Target, a protein adenylyltransferase from Methanomicrobiales (possibly a single domain of it): MAGTYKSIREEILEKLDANLPYIQQHFGIESIGIFGSVSRGEDTADSDIDVLISFSAGQATLSNLVNLGDYLEELFGRKVDLVTERALSSYIRQDVMSEVIRV

Starting binder, a nanobody (VHH): QVQLQESGGGLVQAGGSLRLSCAAAGRTESIKAMGWFRQAPGKEREFVGTMRWGSGRTYYADSVKGRFIISRDNAKNTVYLQMNSLKPEDTAVYYCAALVLLGTDDEEKDYWGQGTQVTVSS

Structure prediction before any mutation:
Amino acid sequence: MAGTYKSIREEILEKLDANLPYIQQHFGIESIGIFGSVSRGEDTADSDIDVLISFSAGQATLSNLVNLGDYLEELFGRKVDLVTERALSSYIRQDVMSEVIRV
Amino acid sequence: QVQLQESGGGLVQAGGSLRLSCAAAGRTESIKAMGWFRQAPGKEREFVGTMRWGSGRTYYADSVKGRFIISRDNAKNTVYLQMNSLKPEDTAVYYCAALVLLGTDDEEKDYWGQGTQVTVSS
């Protein structure tokens, strides 16, 4: 089976879409999407999933961040790197925004 | 009940370093995570980095990745934020936060410190 890995991109997008209302309501999320290798379909079996989020006003709390991370890792079965839109550096913001796929 | 006390803020030149500390006191046996947020004037509070207390797993904001390091001292119930290669854009009030489990009903509560000012001059 070496070299037969299939990108998890479509699976991830389906799972996000199916759970979006719950994610938004339960963790105070305004928007959520993927970027990086998974969004480009270039991921490998070892890739973490890069997730871009924005919190609704007043919802940027430690509980929401930690619990969303736990939830997504369980949902995807993979490690997740959460990145908030407000925390993107100016050098990578354009590249991230050009490739992000939001649900 | 958990009380958080931050220390280590101050004025530093760009390129410099600071180390923030946050000591937790009170009913600390149920801490699930601790972390750091920051708020610049006129902006909403933003995530900087967090650490799960059990596993030690960390998350960092992209803008600080590779420059800031979270560590802890379990014996002192203290989390640290080592801030290296500081930039004027890092100027903010830095808040420590703790996520604490409350009792048997799976209730959770965020506790926040009062904040410590970090000012990075060019």
């Amino acid at each position: 089976m070496a070299g037969t890995y299939k990108s998890i991109r479509e699976e991830i997008l389906e799972k996000l879409d199916a759970n979006l209302p719950y994610i938004q309501q339960h963790f105070g999320i305004e928007s959520i999407g993927i970027f990086g290798s998974v969004s480009r379909g270039e991921d490998t079996a070892d890739s973490d999933i890069d997730v871009l989020i924005s919190f609704s006003a007043g919802q940027a709390t430690l509980s929401n961040l930690v619990n969303l991370g736990d939830y997504l890792e369980e949902l995807f079965g993979r490690k997740v790197d959460l990145v908030t839109e407000r925390a993107l550096s100016s050098y990578i913001r354009q590249d991230v925004m050009s490739e992000v796929i939001r649900v | 009940q958990v009380q958080l006390q931050e220390s280590g803020g101050g004025l530093v030149q760009a390129g410099g370093s600071l180390r923030l500390s946050c000591a937790a006191a009170g009913r600390t046996e149920s801490i699930k995570a601790m972390g750091w947020f920051r708020q610049a004037p006129g902006k909403e509070r933003e995530f900087v980095g967090t650490m799960r207390w059990g596993s030690g797993r960390t998350y960092y904001a992209d803008s600080v990745k590779g420059r800031f390091i979270i560590s802890r001292d379990n014996a002192k119930n203290t989390v640290y934020l080592q801030m290296n290669s500081l930039k004027p854009e890092d100027t903010a009030v830095y808040y420590c936060a703790a996520l604490v489990l409350l009792g048997t009903d799976d209730e959770e509560k965020d506790y926040w410190g009062q904040g410590t000012q970090v000012t990075v001059s060019s």

The site lay around a target helix that begins at L62 and S63 and continues through L65, V66 and N67, together with nearby loops. In the starting design, binder F37, F47, A97 and L99 lay against this patch, while binder R52 and R57 formed salt bridges with target D70 and E73. Residues are numbered sequentially along each chain, not by an antibody scheme.

All structures and binding changes here were computed from predicted interfaces rather than measured. Each mutant was made from, and compared with, the best design at that point, called the parent.

## Mutant 1: Y59F and D110S

Binder Y59, in CDR2, hydrogen-bonded to target E73. Binder D110, in CDR3, bonded to target T61 and the backbone of L62 and S63. Versus the parent, Y59F with D110S was predicted to bind about equally well, and it was not kept. The new F59 rested against target G69 and L82, while S110 only grazed the helix. Added packing may have offset the lost hydrogen bonds, but the effects could not be separated.

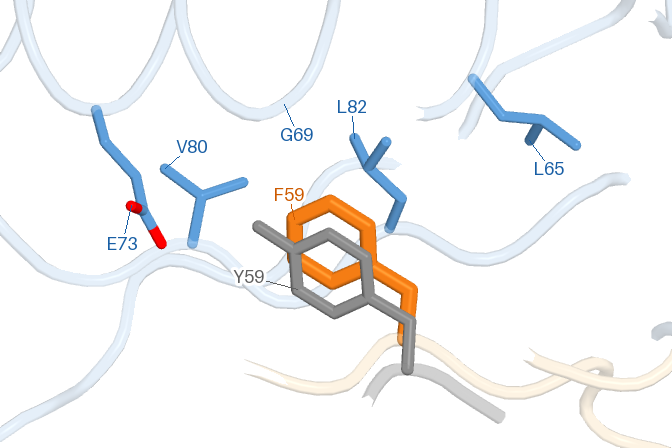
Y59F near target L65, G69, E73 and L82, with the old side chain in gray, the new one in orange and target residues in blue. These views use one predicted model apiece and draw its polar contacts as dashes; the description keeps to bonds found in a majority of the models.

## Mutant 2: R57K

Binder R57, in CDR2, formed a salt bridge with target E73. What R57K did, basically, was leave predicted binding as it was, so the parent stayed. Lysine kept the bridge, which suggests that either positive side chain could serve here.

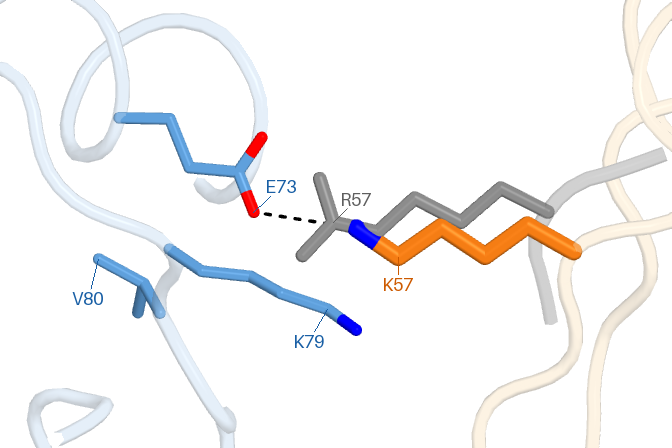
R57K beside target E73, K79 and V80.

## Mutant 3: A97L

Binder A97, at the start of CDR3, set its methyl group against target L62. With A97L, the direction of predicted binding was sharply downward. The mutant could not be placed reliably on the target, so its contacts were unknown. Leucine probably needed more room than was available beside target L62.

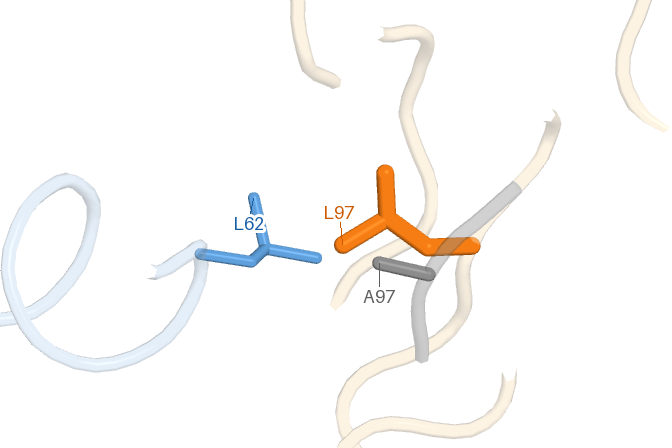
A97L beside target L62.

## Mutant 4: L99G

Binder L99, in CDR3, lay across target L62, S63 and V66. L99G was computed to be unfavorable for binding, and it gave no dependable model of the complex. Glycine has no side chain, so the change likely removed nonpolar cover from the helix and may also have loosened the loop.

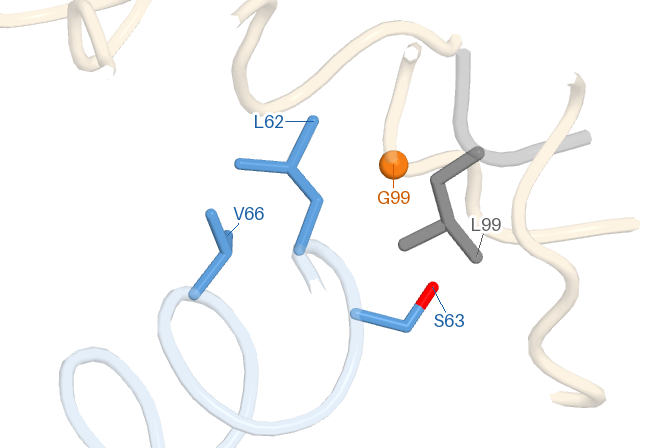
L99G facing target L62, S63 and V66.

## Mutant 5: G35I

Binder G35, in CDR1, made only glancing contact with target L62. Compared with the parent, G35I was predicted to bind far worse. No trustworthy bound arrangement emerged. The light contact need not have meant spare room: the absence of a side chain may have been what let target L62 fit.

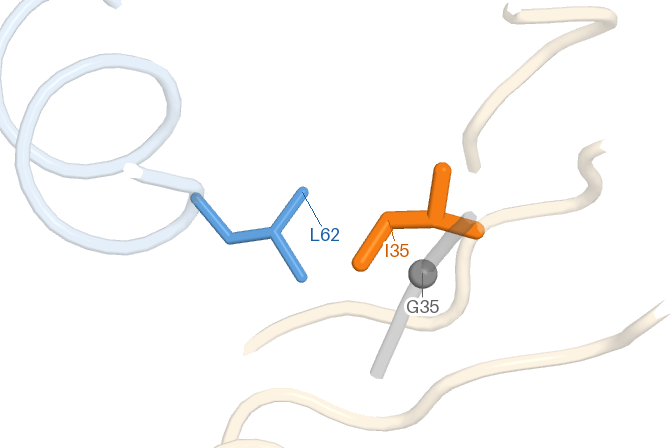
G35I next to target L62.

## Mutant 6: E108D

Binder E108, in CDR3, hydrogen-bonded to target N67. The effect of E108D was to boost predicted binding, and this mutant became the parent. Aspartate bonded to target S63 as well as N67. Elsewhere, binder Y59 left target E73 to lie against D81 and L82, bonding to the L82 backbone. The shorter side chain may have held the same charge in a better spot, though the shift at Y59 could also have contributed.

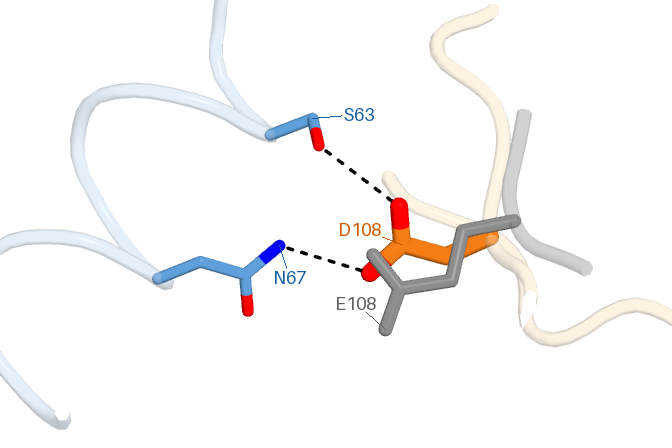
E108D with target S63 and N67.

## Mutant 7: A97R

A97R put a long, charged side chain in place of the CDR3 alanine that touched target L62. Predicted binding went steeply down, and the binder's position on the target was uncertain. Since leucine and arginine both fared badly despite their different chemistry, size was the likely common problem.

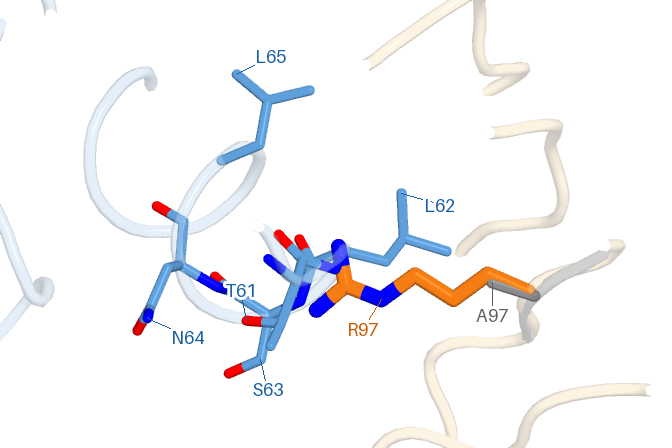
A97R laid onto the parent's pose, near target T61, L62, S63, N64 and L65.

## Mutant 8: K32E and T50I

Binder K32, in CDR1, hydrogen-bonded to target N67, and binder T50, in CDR2, touched target L62. K32E with T50I was unfavorable for modelled binding, and neither was kept. E32 had no lasting contact with the target, whereas I50 reached target L62 and L65. Binder D110 also took over the bond to target S63 from D108 and lost its own to target T61. The charge reversal may have cost more than the added packing returned, but neither change was tried alone.

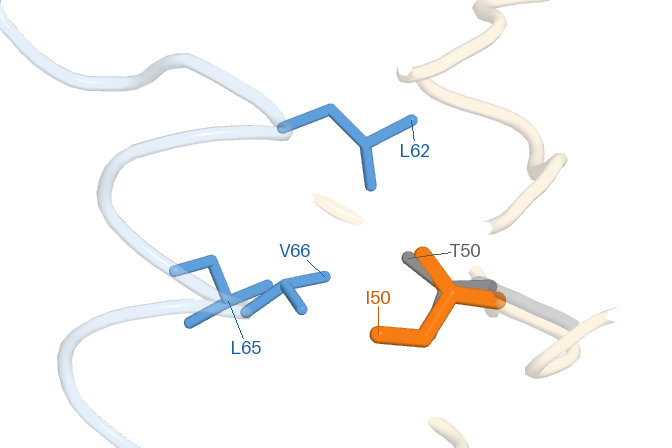
T50I among target L62, L65 and V66.

## Mutant 9: G35V

G35V placed a branched side chain, smaller than isoleucine, at the CDR1 glycine that skimmed target L62. Versus the parent, it was expected to bind far worse. As with isoleucine, the complex could not be modelled with confidence. Even valine seemed too large, although a need for glycine in the binder's own fold could also explain both results.

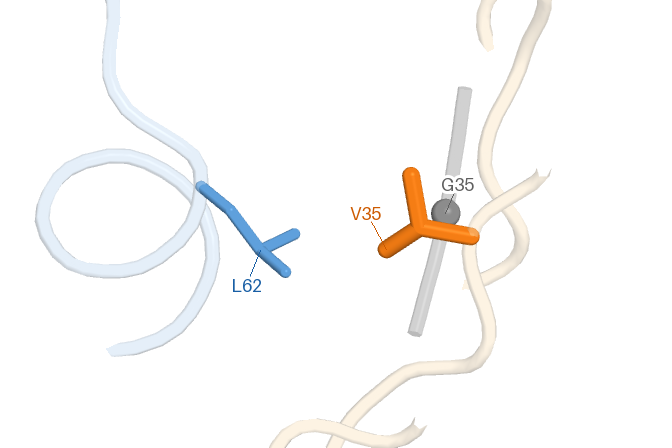
G35V next to target L62.

## Mutant 10: L99G

L99G was tried again, now in the parent carrying D108, where the CDR3 leucine still covered target L62, S63 and V66. What it did this time was greatly reduce predicted binding, again without a reliable placement. The hydrogen bonds of binder D108 apparently could not stand in for the leucine's packing.

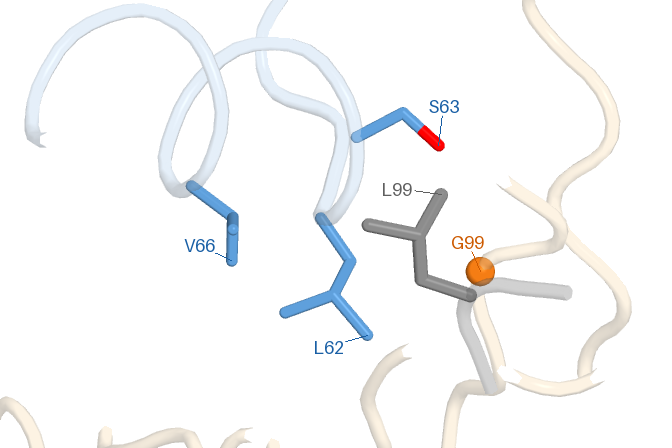
L99G opposite target L62, S63 and V66.

## Mutant 11: R52F and Y59P

In CDR2, binder R52 leaned on target V66 and formed a salt bridge with D70, while binder Y59 contacted target D81 and L82. With R52F and Y59P, the direction of predicted binding was upward, and both changes passed into the parent.

F52 kept the contact with target V66 without the salt bridge, and P59 made no persistent contact. Binder framework residue E44 now met target A57 and bonded to the G58 backbone. Binder K32 let go of target N67, and binder D110 replaced D108 in bonding to target S63 while releasing T61. An aromatic ring may suit the nonpolar valine better than arginine did, and proline may have stiffened the binder, but neither change could be credited alone.

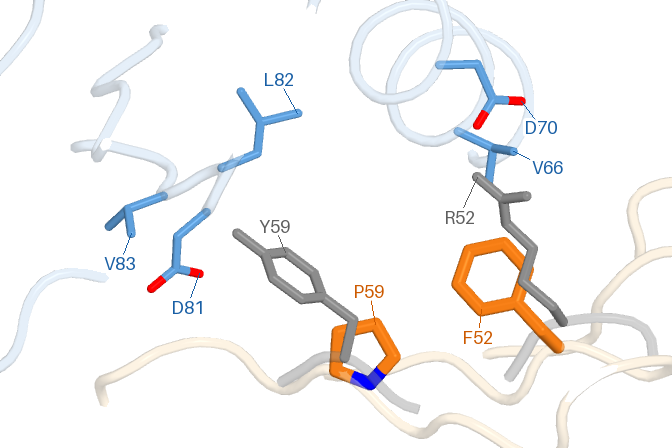
R52F and Y59P with target V66, D70, D81, L82 and V83.

## Mutant 12: A33F

Binder A33, in CDR1, only just reached target L62. A33F was computed to be strongly unfavorable, and no convincing bound structure was found. The ring probably crowded either the target helix or neighboring binder side chains.

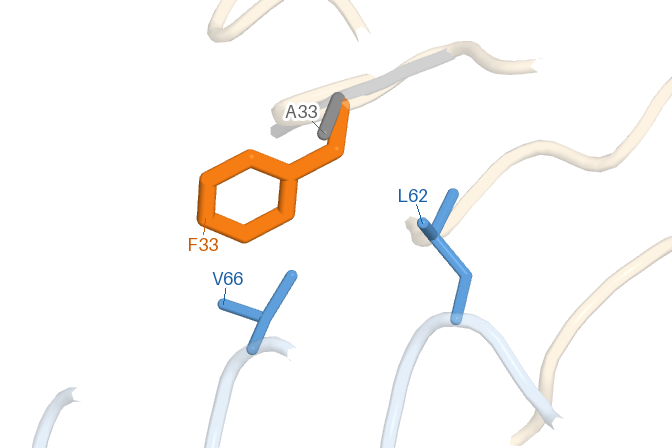
A33F laid onto the parent's pose, beside target L62 and V66.

## Mutant 13: A33F and F52R

This mutant paired A33F, at the alanine that brushed target L62, with a return to arginine at binder F52, which rested on target V66. Against the parent, it was predicted to bind far worse. F33 did contact target L62 and V66, but R52 had no stable hold on the target. The new ring may have competed for the space around V66. In any case, restoring arginine did not rescue A33F.

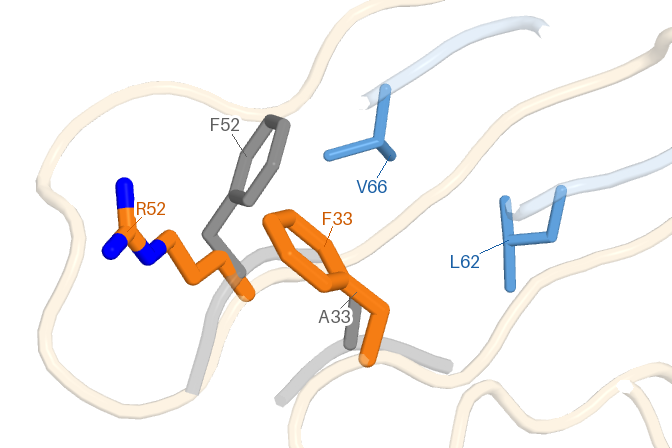
A33F and F52R around target L62 and V66.

## Mutant 14: L99S

L99S put a small polar residue where the CDR3 leucine spanned target L62, S63 and V66. Its effect was to reduce predicted binding by a wide margin. Serine still touched target L62 and S63 and hydrogen-bonded to S63, but no longer reached V66. Binder K32 regained target N67, and binder E44 traded target A57 and G58 for a salt bridge with R86. Together with the glycine results, this suggested that nonpolar bulk mattered more here than extra polar contacts.

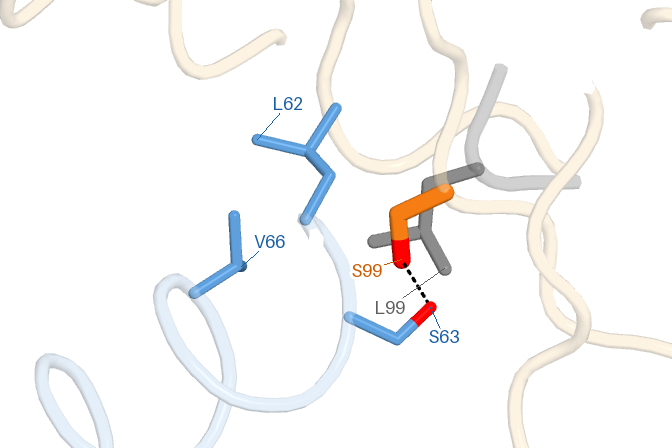
L99S facing target L62, S63 and V66.

## Mutant 15: A33F and G103P

Binder A33 lightly touched target L62, and binder G103, in CDR3, had no regular contact with the target. For A33F with G103P, predicted binding moved far downward, and the binding geometry was unresolved. Every mutant carrying F33 had fared badly, making it the likelier cause, while the proline's own effect remained unknown.

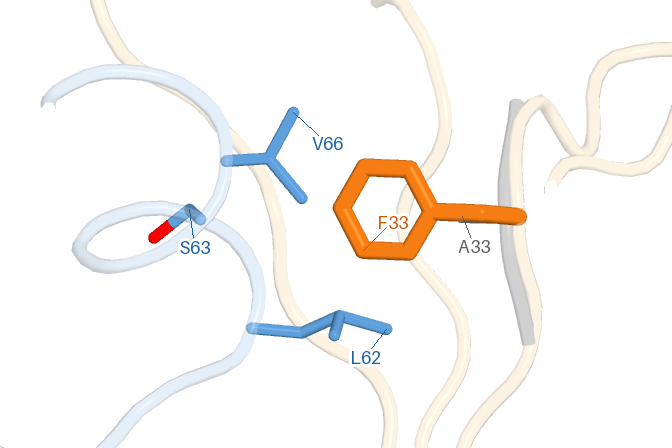
A33F laid onto the parent's pose, near target L62, S63 and V66.

## Mutant 16: T50M

In this parent, binder T50 in CDR2 made only marginal contact with target L62. T50M was strongly favorable for predicted binding and was carried forward. Methionine settled against target L62 and V66, with no contacts altered elsewhere. Its long, flexible, nonpolar side chain probably filled space that threonine had left open. The branched isoleucine tried earlier had reached target L65 rather than V66, but it came with K32E in a different parent, so the comparison was loose.

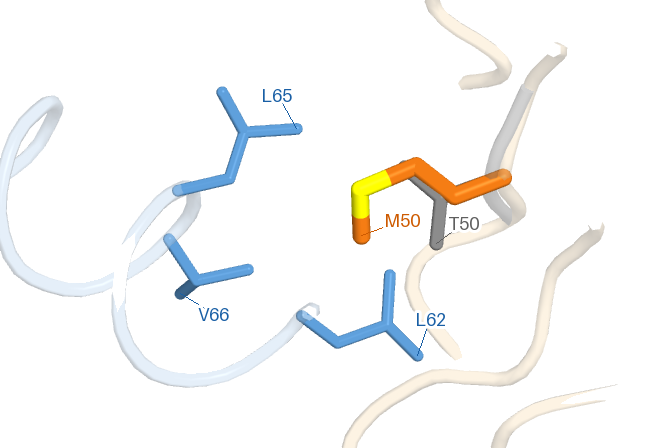
T50M among target L62, L65 and V66.

## Mutant 17: D110N

Binder D110, in CDR3, hydrogen-bonded to the backbone of target L62 and S63 and to the S63 side chain. Versus the parent, D110N was predicted to bind worse. Asparagine kept the backbone bonds but lost the one to the serine side chain. That loss may explain the drop, as may the loss of a negative charge at the start of a helix, where backbone NH groups are exposed. Serine had been tolerated here earlier, but alongside Y59F and in a parent where D110 lacked that bond to the serine side chain.

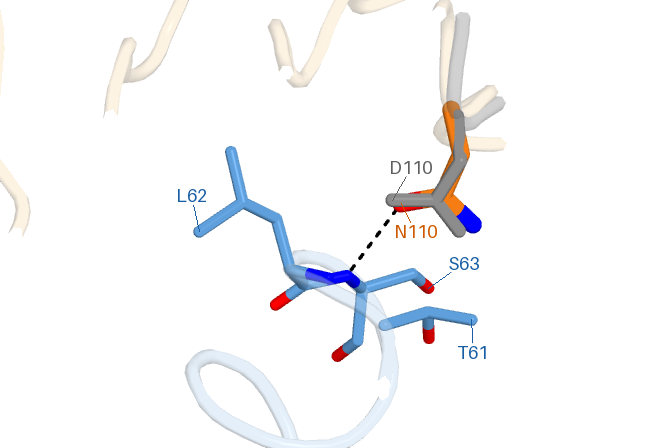
D110N at target T61, L62 and S63.

## Mutant 18: D110E

D110E lengthened the same binder aspartate, which bonded to target L62 and S63, while keeping its charge. The change was computed to be unfavorable and was not kept. Glutamate held the backbone bonds and lay against target T61 and L62, but missed the S63 side chain, and binder D108 lost its bond to target N67. Charge alone therefore seemed insufficient without the reach to match.

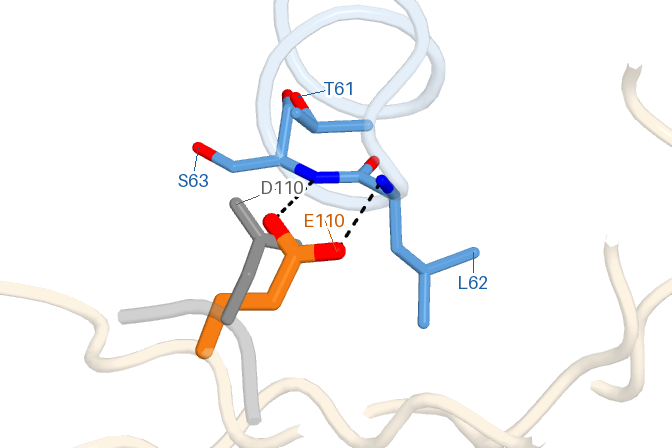
D110E at target T61, L62 and S63.

## The final design and what the predictions favor

The best design was mutant 16, which carried T50M, R52F, Y59P and E108D. It was predicted to bind far better than the start, and its interface was modelled with confidence.

Final sequence: QVQLQESGGGLVQAGGSLRLSCAAAGRTESIKAMGWFRQAPGKEREFVGMMFWGSGRTPYADSVKGRFIISRDNAKNTVYLQMNSLKPEDTAVYYCAALVLLGTDDEDKDYWGQGTQVTVSS

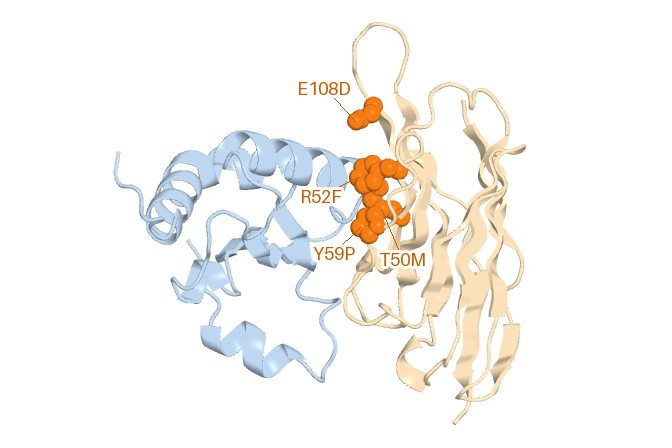
The whole final complex, with the target in pale blue, the binder in pale orange and side chains that differ from the start as orange spheres.

The predictions favor a close nonpolar fit around target L62 and V66, supplied by binder L99, M50 and F52, although F52 was gained only together with P59. At the polar edge, they favor short acidic side chains: binder D110 at the start of the target helix and binder D108 beside target N67. Framework residues, never varied, completed the interface. Binder F37, E44, R45, F47 and W112 contacted the target between A57 and L65, and binder D62 and S63 met target A87, S89 and I92.

The predictions also favor keeping binder A33, G35 and A97 small, probably to leave room for target L62. The changes to avoid are added bulk at those positions, a small or polar replacement for binder L99, and asparagine or glutamate in place of binder D110.